# Recognizing the helical surface of ribosomal protein bS20

A leucine lies exposed on a helix of bS20, a protein of the bacterial small ribosomal subunit, in a site otherwise crowded with arginine and lysine. A 91-residue minibinder approaches this surface with two helices. All structures and binding effects described here are computed, and none is measured.

Target: MPLHGSAAKRHRQSEKRRLRNKMVKTRVRSSTRRFLEFVDEKAGEEAQNQYREVSSLLDRAVSKGVLHKNTAARKKRRLHKMLVSLR

Starting binder: SLSQFFNEMFQLMDALDELQDQVQDPEAADQVDDLIDEILDLMADALTSGDPPSAARLRSIKERIRARIEAIEAADEDARRRRRRRRRSSS

Predicted structure:
């Protein structure tokens, strides 16, 4: 049963924000998983293209306040190391 | 082998994906995200070093991650039960 008044409004806004953050994190995670699959398959060109996608999603997540800038930078460096190691 | 290590890590990530869909407590969801990041870091370290963890170390990693999964499930259940107990208003 939803609460009356301002408490109900805060609940709806909190739920809405949580869902938006989950969607952003889910896209980053799905894209990262795809990148790792290409790395595992030794598919270097596909991995490079997917890295660009992941990097873009991480930057957007920082812009939306879902991830801290330092966290995104660390994640990008780790994935980039994986990409370079395919050479 | 590195391929076996990646397969094991993908299996743990599958379990975490399922857990992410089940948890309702925001703190539990954050802990799932942190654990996924840890797995990604382990995979990146193994790839750049060229050396997957030993069988003993892999067993230890898997045990620790599965224990954290169980702890997250318990904490999420506790949070839901506390919310249920705090409801004293009649509908």
């Amino acid at each position: 049963m939803p609460l009356h008044g301002s408490a109900a409004k805060r609940h709806r806004q909190s739920e809405k924000r949580r869902l938006r953050n989950k969607m952003v994190k889910t896209r980053v995670r799905s894209s990262t998983r795809r990148f790792l699959e290409f790395v595992d398959e030794k598919a270097g060109e596909e991995a490079q293209n997917q890295y660009r996608e992941v990097s873009s999603l991480l930057d957007r997540a920082v812009s939306k306040g879902v991830l801290h800038k330092n966290t995104a930078a660390r994640k990008k460096r780790r994935l980039h190391k994986m990409l370079v190691s395919l050479r | 082998s590195l391929s076996q290590f990646f397969n094991e890590m993908f299996q743990l990530m599958d379990a975490l994906d399922e857990l992410q869909d089940q948890v309702q407590d925001p703190e539990a969801a954050d802990q799932v995200d942190d654990l996924i990041d840890e797995i990604l870091d382990l995979m990146a370290d193994a790839l750049t070093s060229g050396d997957p963890p030993s069988a003993a170390r892999l067993r230890s990693i898997k045990e620790r991650i599965r224990a954290r999964i169980e702890a997250i499930e318990a904490a999420d259940e506790d949070a839901r039960r506390r919310r249920r107990r705090r409801r004293r208003s009649s509908s």

The leucine is target L36. Every mutation is in the binder, and each mutant is compared with its parent, the best design so far.

## A44Y

Binder A44, on helix 2, rests against target R78 and M82. With tyrosine here, the mutant is expected to be a weaker binder and is set aside. No reliable pose emerges; the ring may be hard to accommodate in this arrangement.

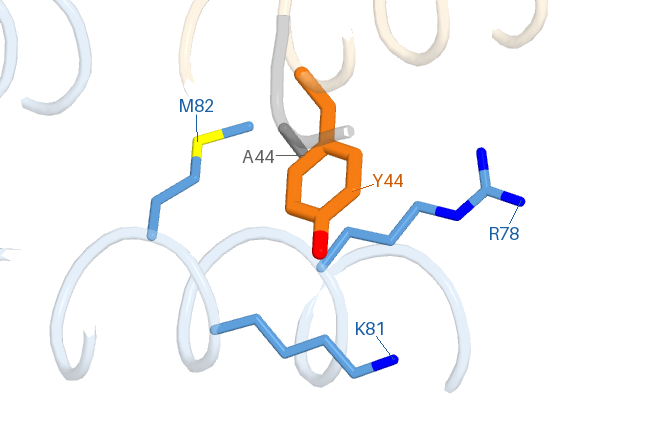
A44Y near target R78, K81 and M82, with the old side chain gray, the new one orange and target residues blue. Throughout, dashed lines are the polar contacts of just the one model drawn; the text goes by what most predictions agree on, which may be fewer bonds.

## D33Q

On helix 2, D33 forms a salt bridge with target K25. Its neutral replacement is expected to give a weaker binder, so aspartate stays. The complex is too uncertain to interpret, although losing a negative charge near lysines is a plausible cost.

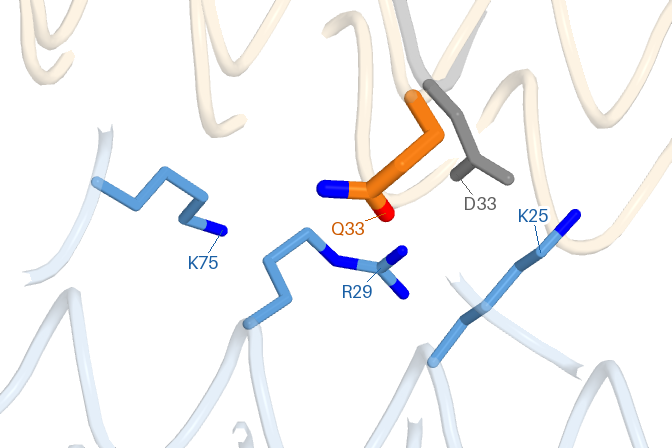
D33Q near target K25, R29 and K75.

## D17Y and D30E

D17 on helix 1 pairs with target R29, and D30 on helix 2 with target K25. The double mutant is expected to be a much stronger binder and becomes the parent.

Y17 lies against R29, while E30 has no lasting partner. The binder shifts: F6 reaches target V39, M13 meets target L36, and D21 takes up a salt bridge to R29. Helix 2 gives up contacts with target K25, R29 and T32. An aromatic face suits arginine's flat, charged end, which may explain the gain, but the two mutations' shares cannot be separated.

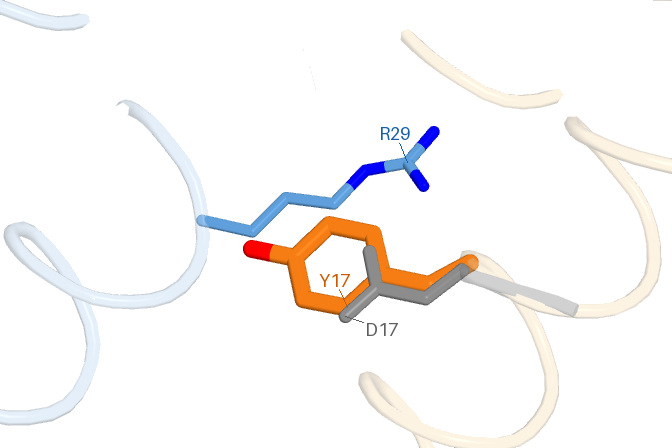
D17Y at target R29, with the old binder laid onto the new pose.

## A29E

Binder A29, on helix 2, makes no steady contact. The glutamate mutant is expected to bind about as well as the parent and is not kept. E29 forms a salt bridge with target K25, but such an exposed pair may barely repay the cost of displacing water.

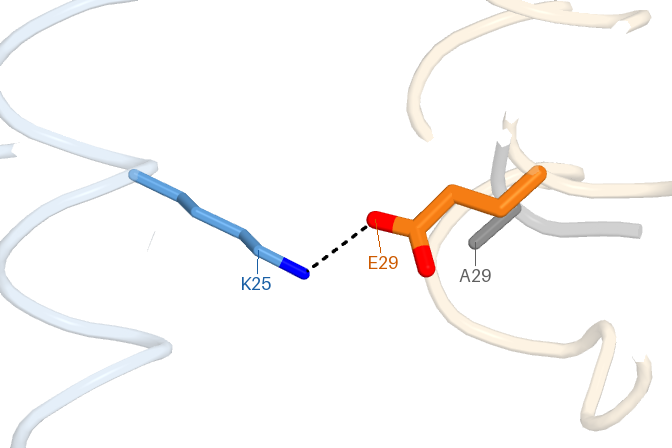
A29E beside target K25.

## L47Y

L47, late in helix 2, touches target V39, M82 and S85. Tyrosine is expected to make this a weaker binder, and leucine remains. Y47 keeps those neighbors, adds target L86 and hydrogen-bonds to the V39 backbone. However, binder L40 loses target L36 and M82, suggesting that the larger ring disturbs the central packing.

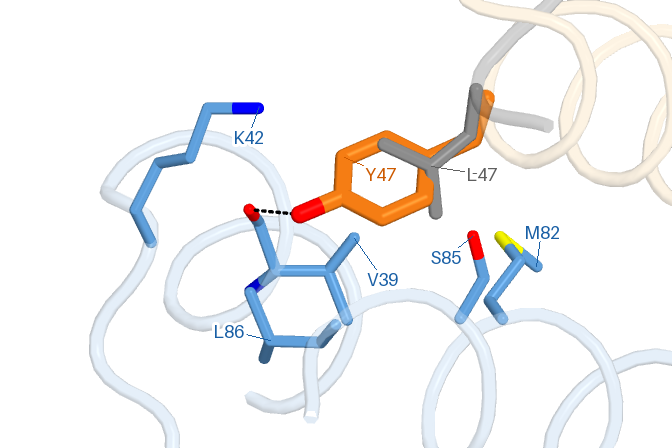
L47Y among target V39, K42, M82, S85 and L86.

## D37Q

Binder D37, midway along helix 2, pairs with target R74 and K75 and leans on R78. Predicted binding is essentially unchanged with glutamine, and the parent stands. Q37 lies against R74 and K75 and hydrogen-bonds to the backbone of target T71, perhaps offsetting the lost salt bridges.

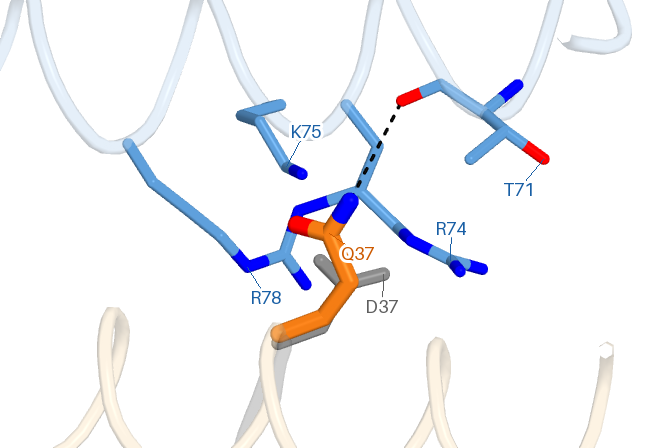
D37Q among target T71, R74, K75 and R78.

## F10W and D37S

F10 on helix 1 covers target R33, L36 and E37, while binder D37 meets the R74, K75 and R78 cluster. Mutating both is expected to yield a much weaker binder, and neither change is kept. There is no dependable pose. Tryptophan may be too bulky or serine too short, but the pair cannot show which.

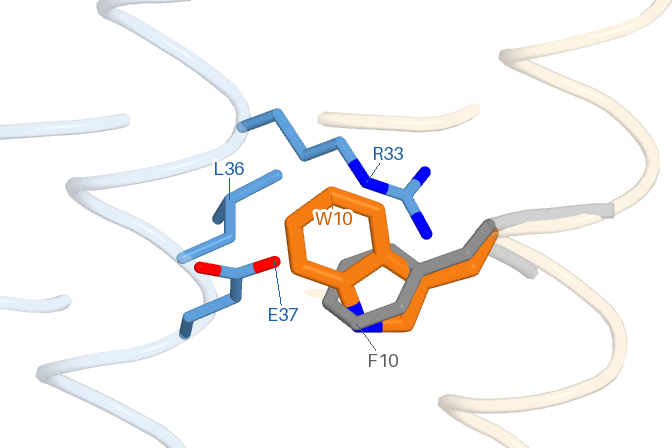
F10W near target R33, L36 and E37.

## E30Q and L40A

On helix 2, E30 has no steady partner, whereas L40 sits among target L36, R78 and M82. This mutant is expected to be a far weaker binder and is dropped. Q30 also has no partner, and A40 retains only R78. Lost hydrophobic packing is the likelier cause, although L40A is not tested alone.

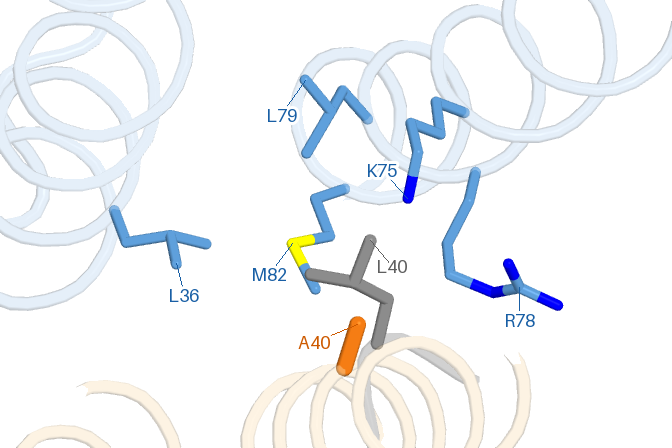
L40A among target L36, K75, R78, L79 and M82.

## A44Y

In the current parent, A44 touches target K81 and M82. The tyrosine mutant is expected to be a stronger binder, and it becomes the new parent.

Y44 keeps both neighbors and probably covers more of their nonpolar surface. Binder D33 gains contacts with target K75, while D45 loses its salt bridge to K81 and L47 leaves target S85. The same mutation fared worse in the starting design, so the shift that came with D17Y and D30E may have made room for the ring.

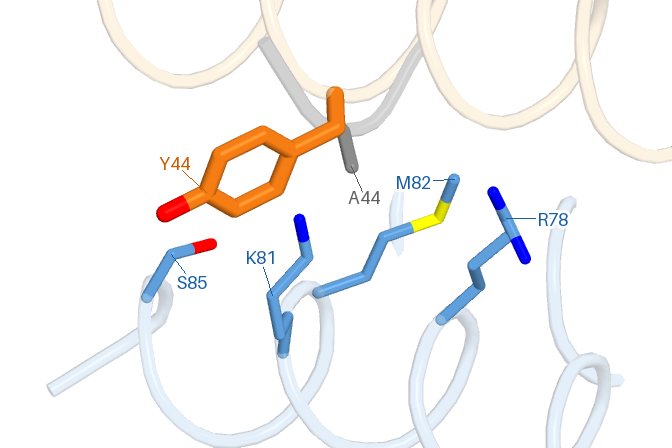
A44Y among target R78, K81, M82 and S85.

## Y17I

Y17 lies against target R29. With isoleucine, the design is expected to be a much weaker binder, so tyrosine stays. No credible pose is found. Isoleucine is hydrophobic but has no flat ring, which suggests that shape matters here.

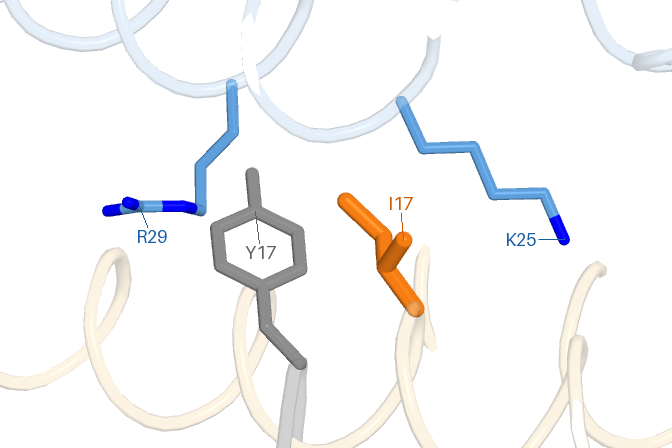
Y17I near target K25 and R29.

## D37N

Binder D37 now forms salt bridges with target R74, K75 and R78. Asparagine is expected to make little difference to binding and is not adopted. N37 merely rests on R78, and binder D33 loses several contacts with target T71 and K75. The contacts do not explain this tolerance, but it echoes D37Q.

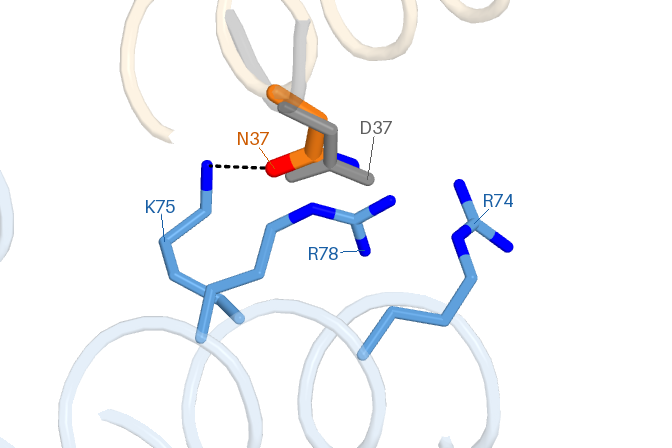
D37N beside target R74, K75 and R78.

## S3A and D33F

S3, at the start of helix 1, hydrogen-bonds to target D40. Binder D33 touches target T71 and holds K75 through a salt bridge and a backbone hydrogen bond. A much weaker binder is expected from the pair, which is discarded. The pose is unresolved. Both mutations remove polar interactions, and either could be responsible.

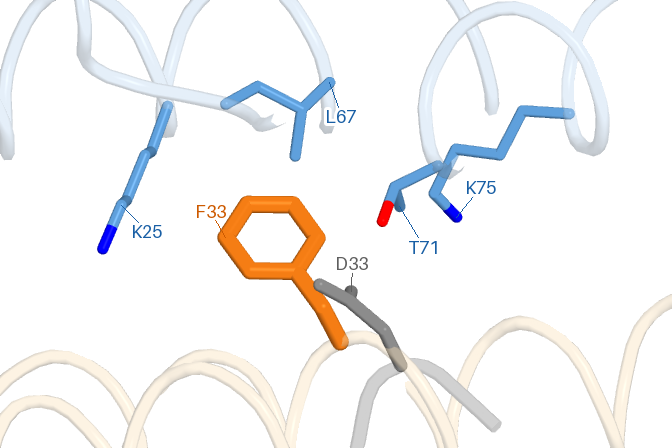
D33F near target K25, L67, T71 and K75.

## S3R

Here arginine alone replaces S3, the hydrogen-bond partner of target D40. The mutant is expected to be neither a stronger nor a weaker binder, and serine stays. R3 forms a salt bridge with D40, apparently trading one polar link for another of similar value.

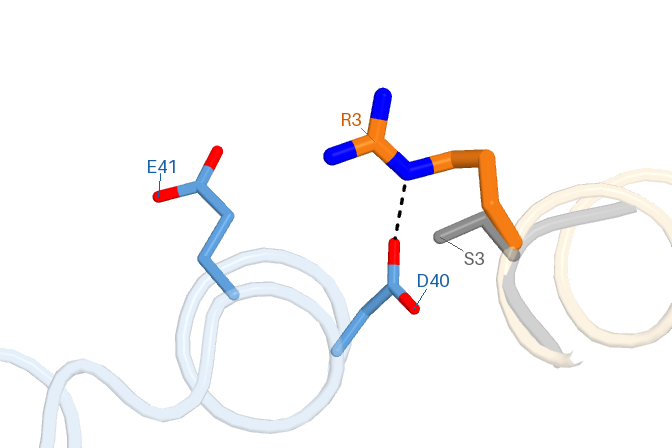
S3R near target D40 and E41.

## F6K

F6, on helix 1, rests on target V39 and D40. Lysine is expected to produce a far weaker binder and is rejected. K6 gains a salt bridge with D40 but leaves V39, while binder S3 loses D40 and F10 loses target E37. The charge pair seems a poor substitute for aromatic packing.

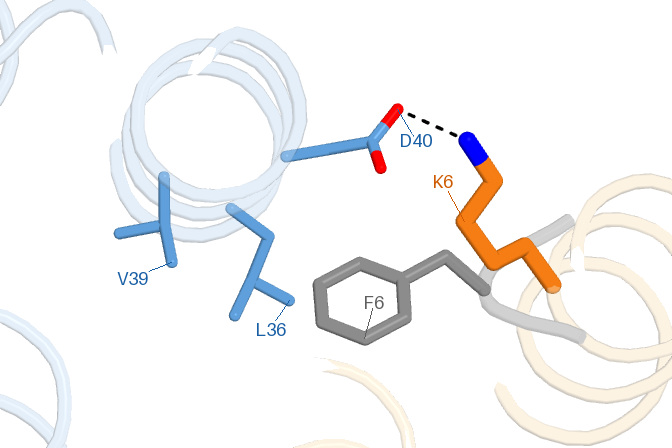
F6K beside target L36, V39 and D40.

## S3K and D21Y

S3 bonds to target D40, and D21, further along helix 1, pairs with target K22 and R29. The combination is expected to be a much weaker binder and is not retained.

K3 forms a salt bridge with D40. Y21 touches target K22 and K25 and hydrogen-bonds to T26 and R29, but both salt bridges at this position vanish, as does binder Q20's bond to R29. Since S3R is tolerated, suspicion falls on D21Y, without proof.

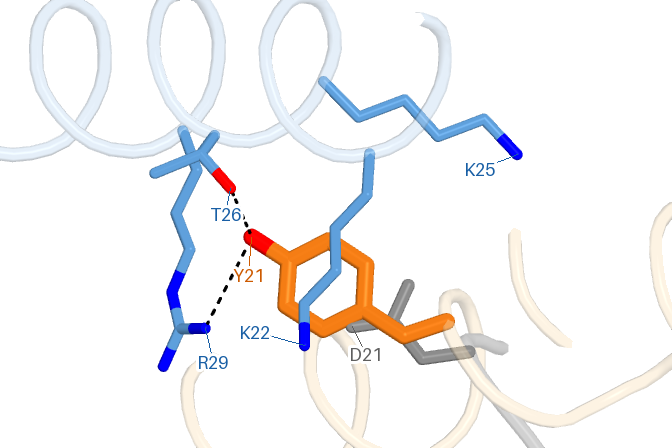
D21Y among target K22, K25, T26 and R29.

## Y17V

Valine replaces the Y17 ring that lies against target R29. The result is expected to be a much weaker binder, leaving the parent in place. No trustworthy pose emerges. Like isoleucine, valine lacks an aromatic face and branches close to the backbone, a shape less suited to helices.

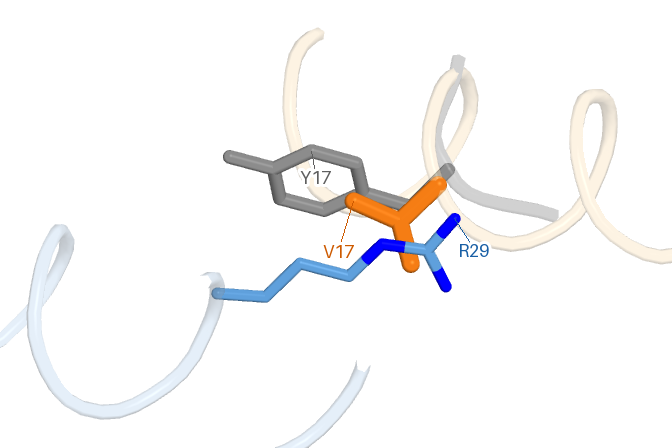
Y17V near target R29, with the mutant laid onto the parent's pose.

## F10Q and Y17Q

F10 covers target R33, L36 and E37, and Y17 meets R29. With glutamine at both positions, the mutant is expected to be a far weaker binder and is set aside. Its placement is uncertain. Removing two rings probably costs substantial packing, though their separate contributions are unknown.

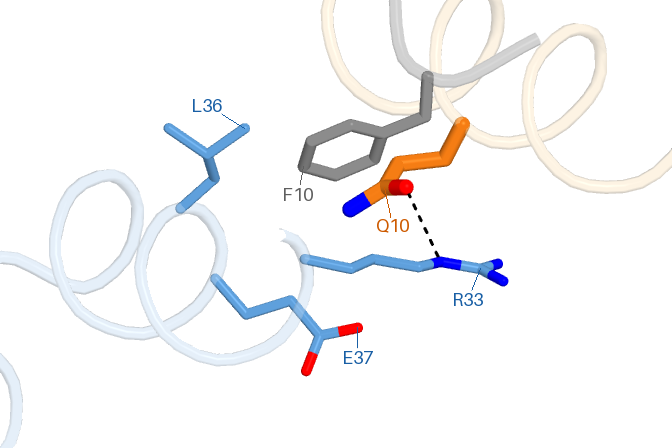
F10Q near target R33, L36 and E37.

## The resulting design

The best design carries D17Y, D30E and A44Y. It is expected to be a much stronger binder than the start, and its interface is modelled with confidence.

Final binder: SLSQFFNEMFQLMDALYELQDQVQDPEAAEQVDDLIDEILDLMYDALTSGDPPSAARLRSIKERIRARIEAIEAADEDARRRRRRRRRSSS

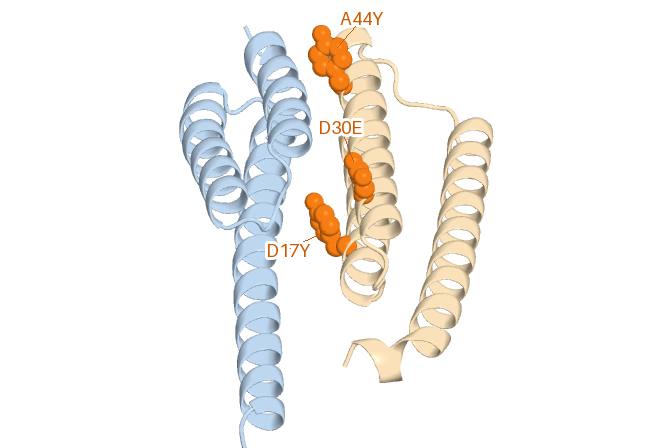
The final complex, with the target pale blue, the binder pale orange and side chains that differ from the start as orange spheres.

## What bS20 asks of a binder

The predictions favor a hydrophobic center over target L36, V39, L79 and M82, supplied by binder F6, F10, M13, L40, M43 and L47. They favor tyrosine at binder position 17 against target R29, and at position 44 against target K81 and M82, the latter only in the shifted pose.

Around this center, acidic residues meet the target's positive charges. Binder D21 and D33 appear worth keeping, although the evidence comes from paired mutations and, for D33, the earlier pose. Position 37 accepts aspartate, asparagine or glutamine, and position 3 serine or arginine.

The predictions argue against branched aliphatic residues at position 17, lysine at 6, tyrosine at 47 and probably alanine at 40. An added salt bridge or hydrogen bond is not enough by itself, and is best avoided when it costs central packing.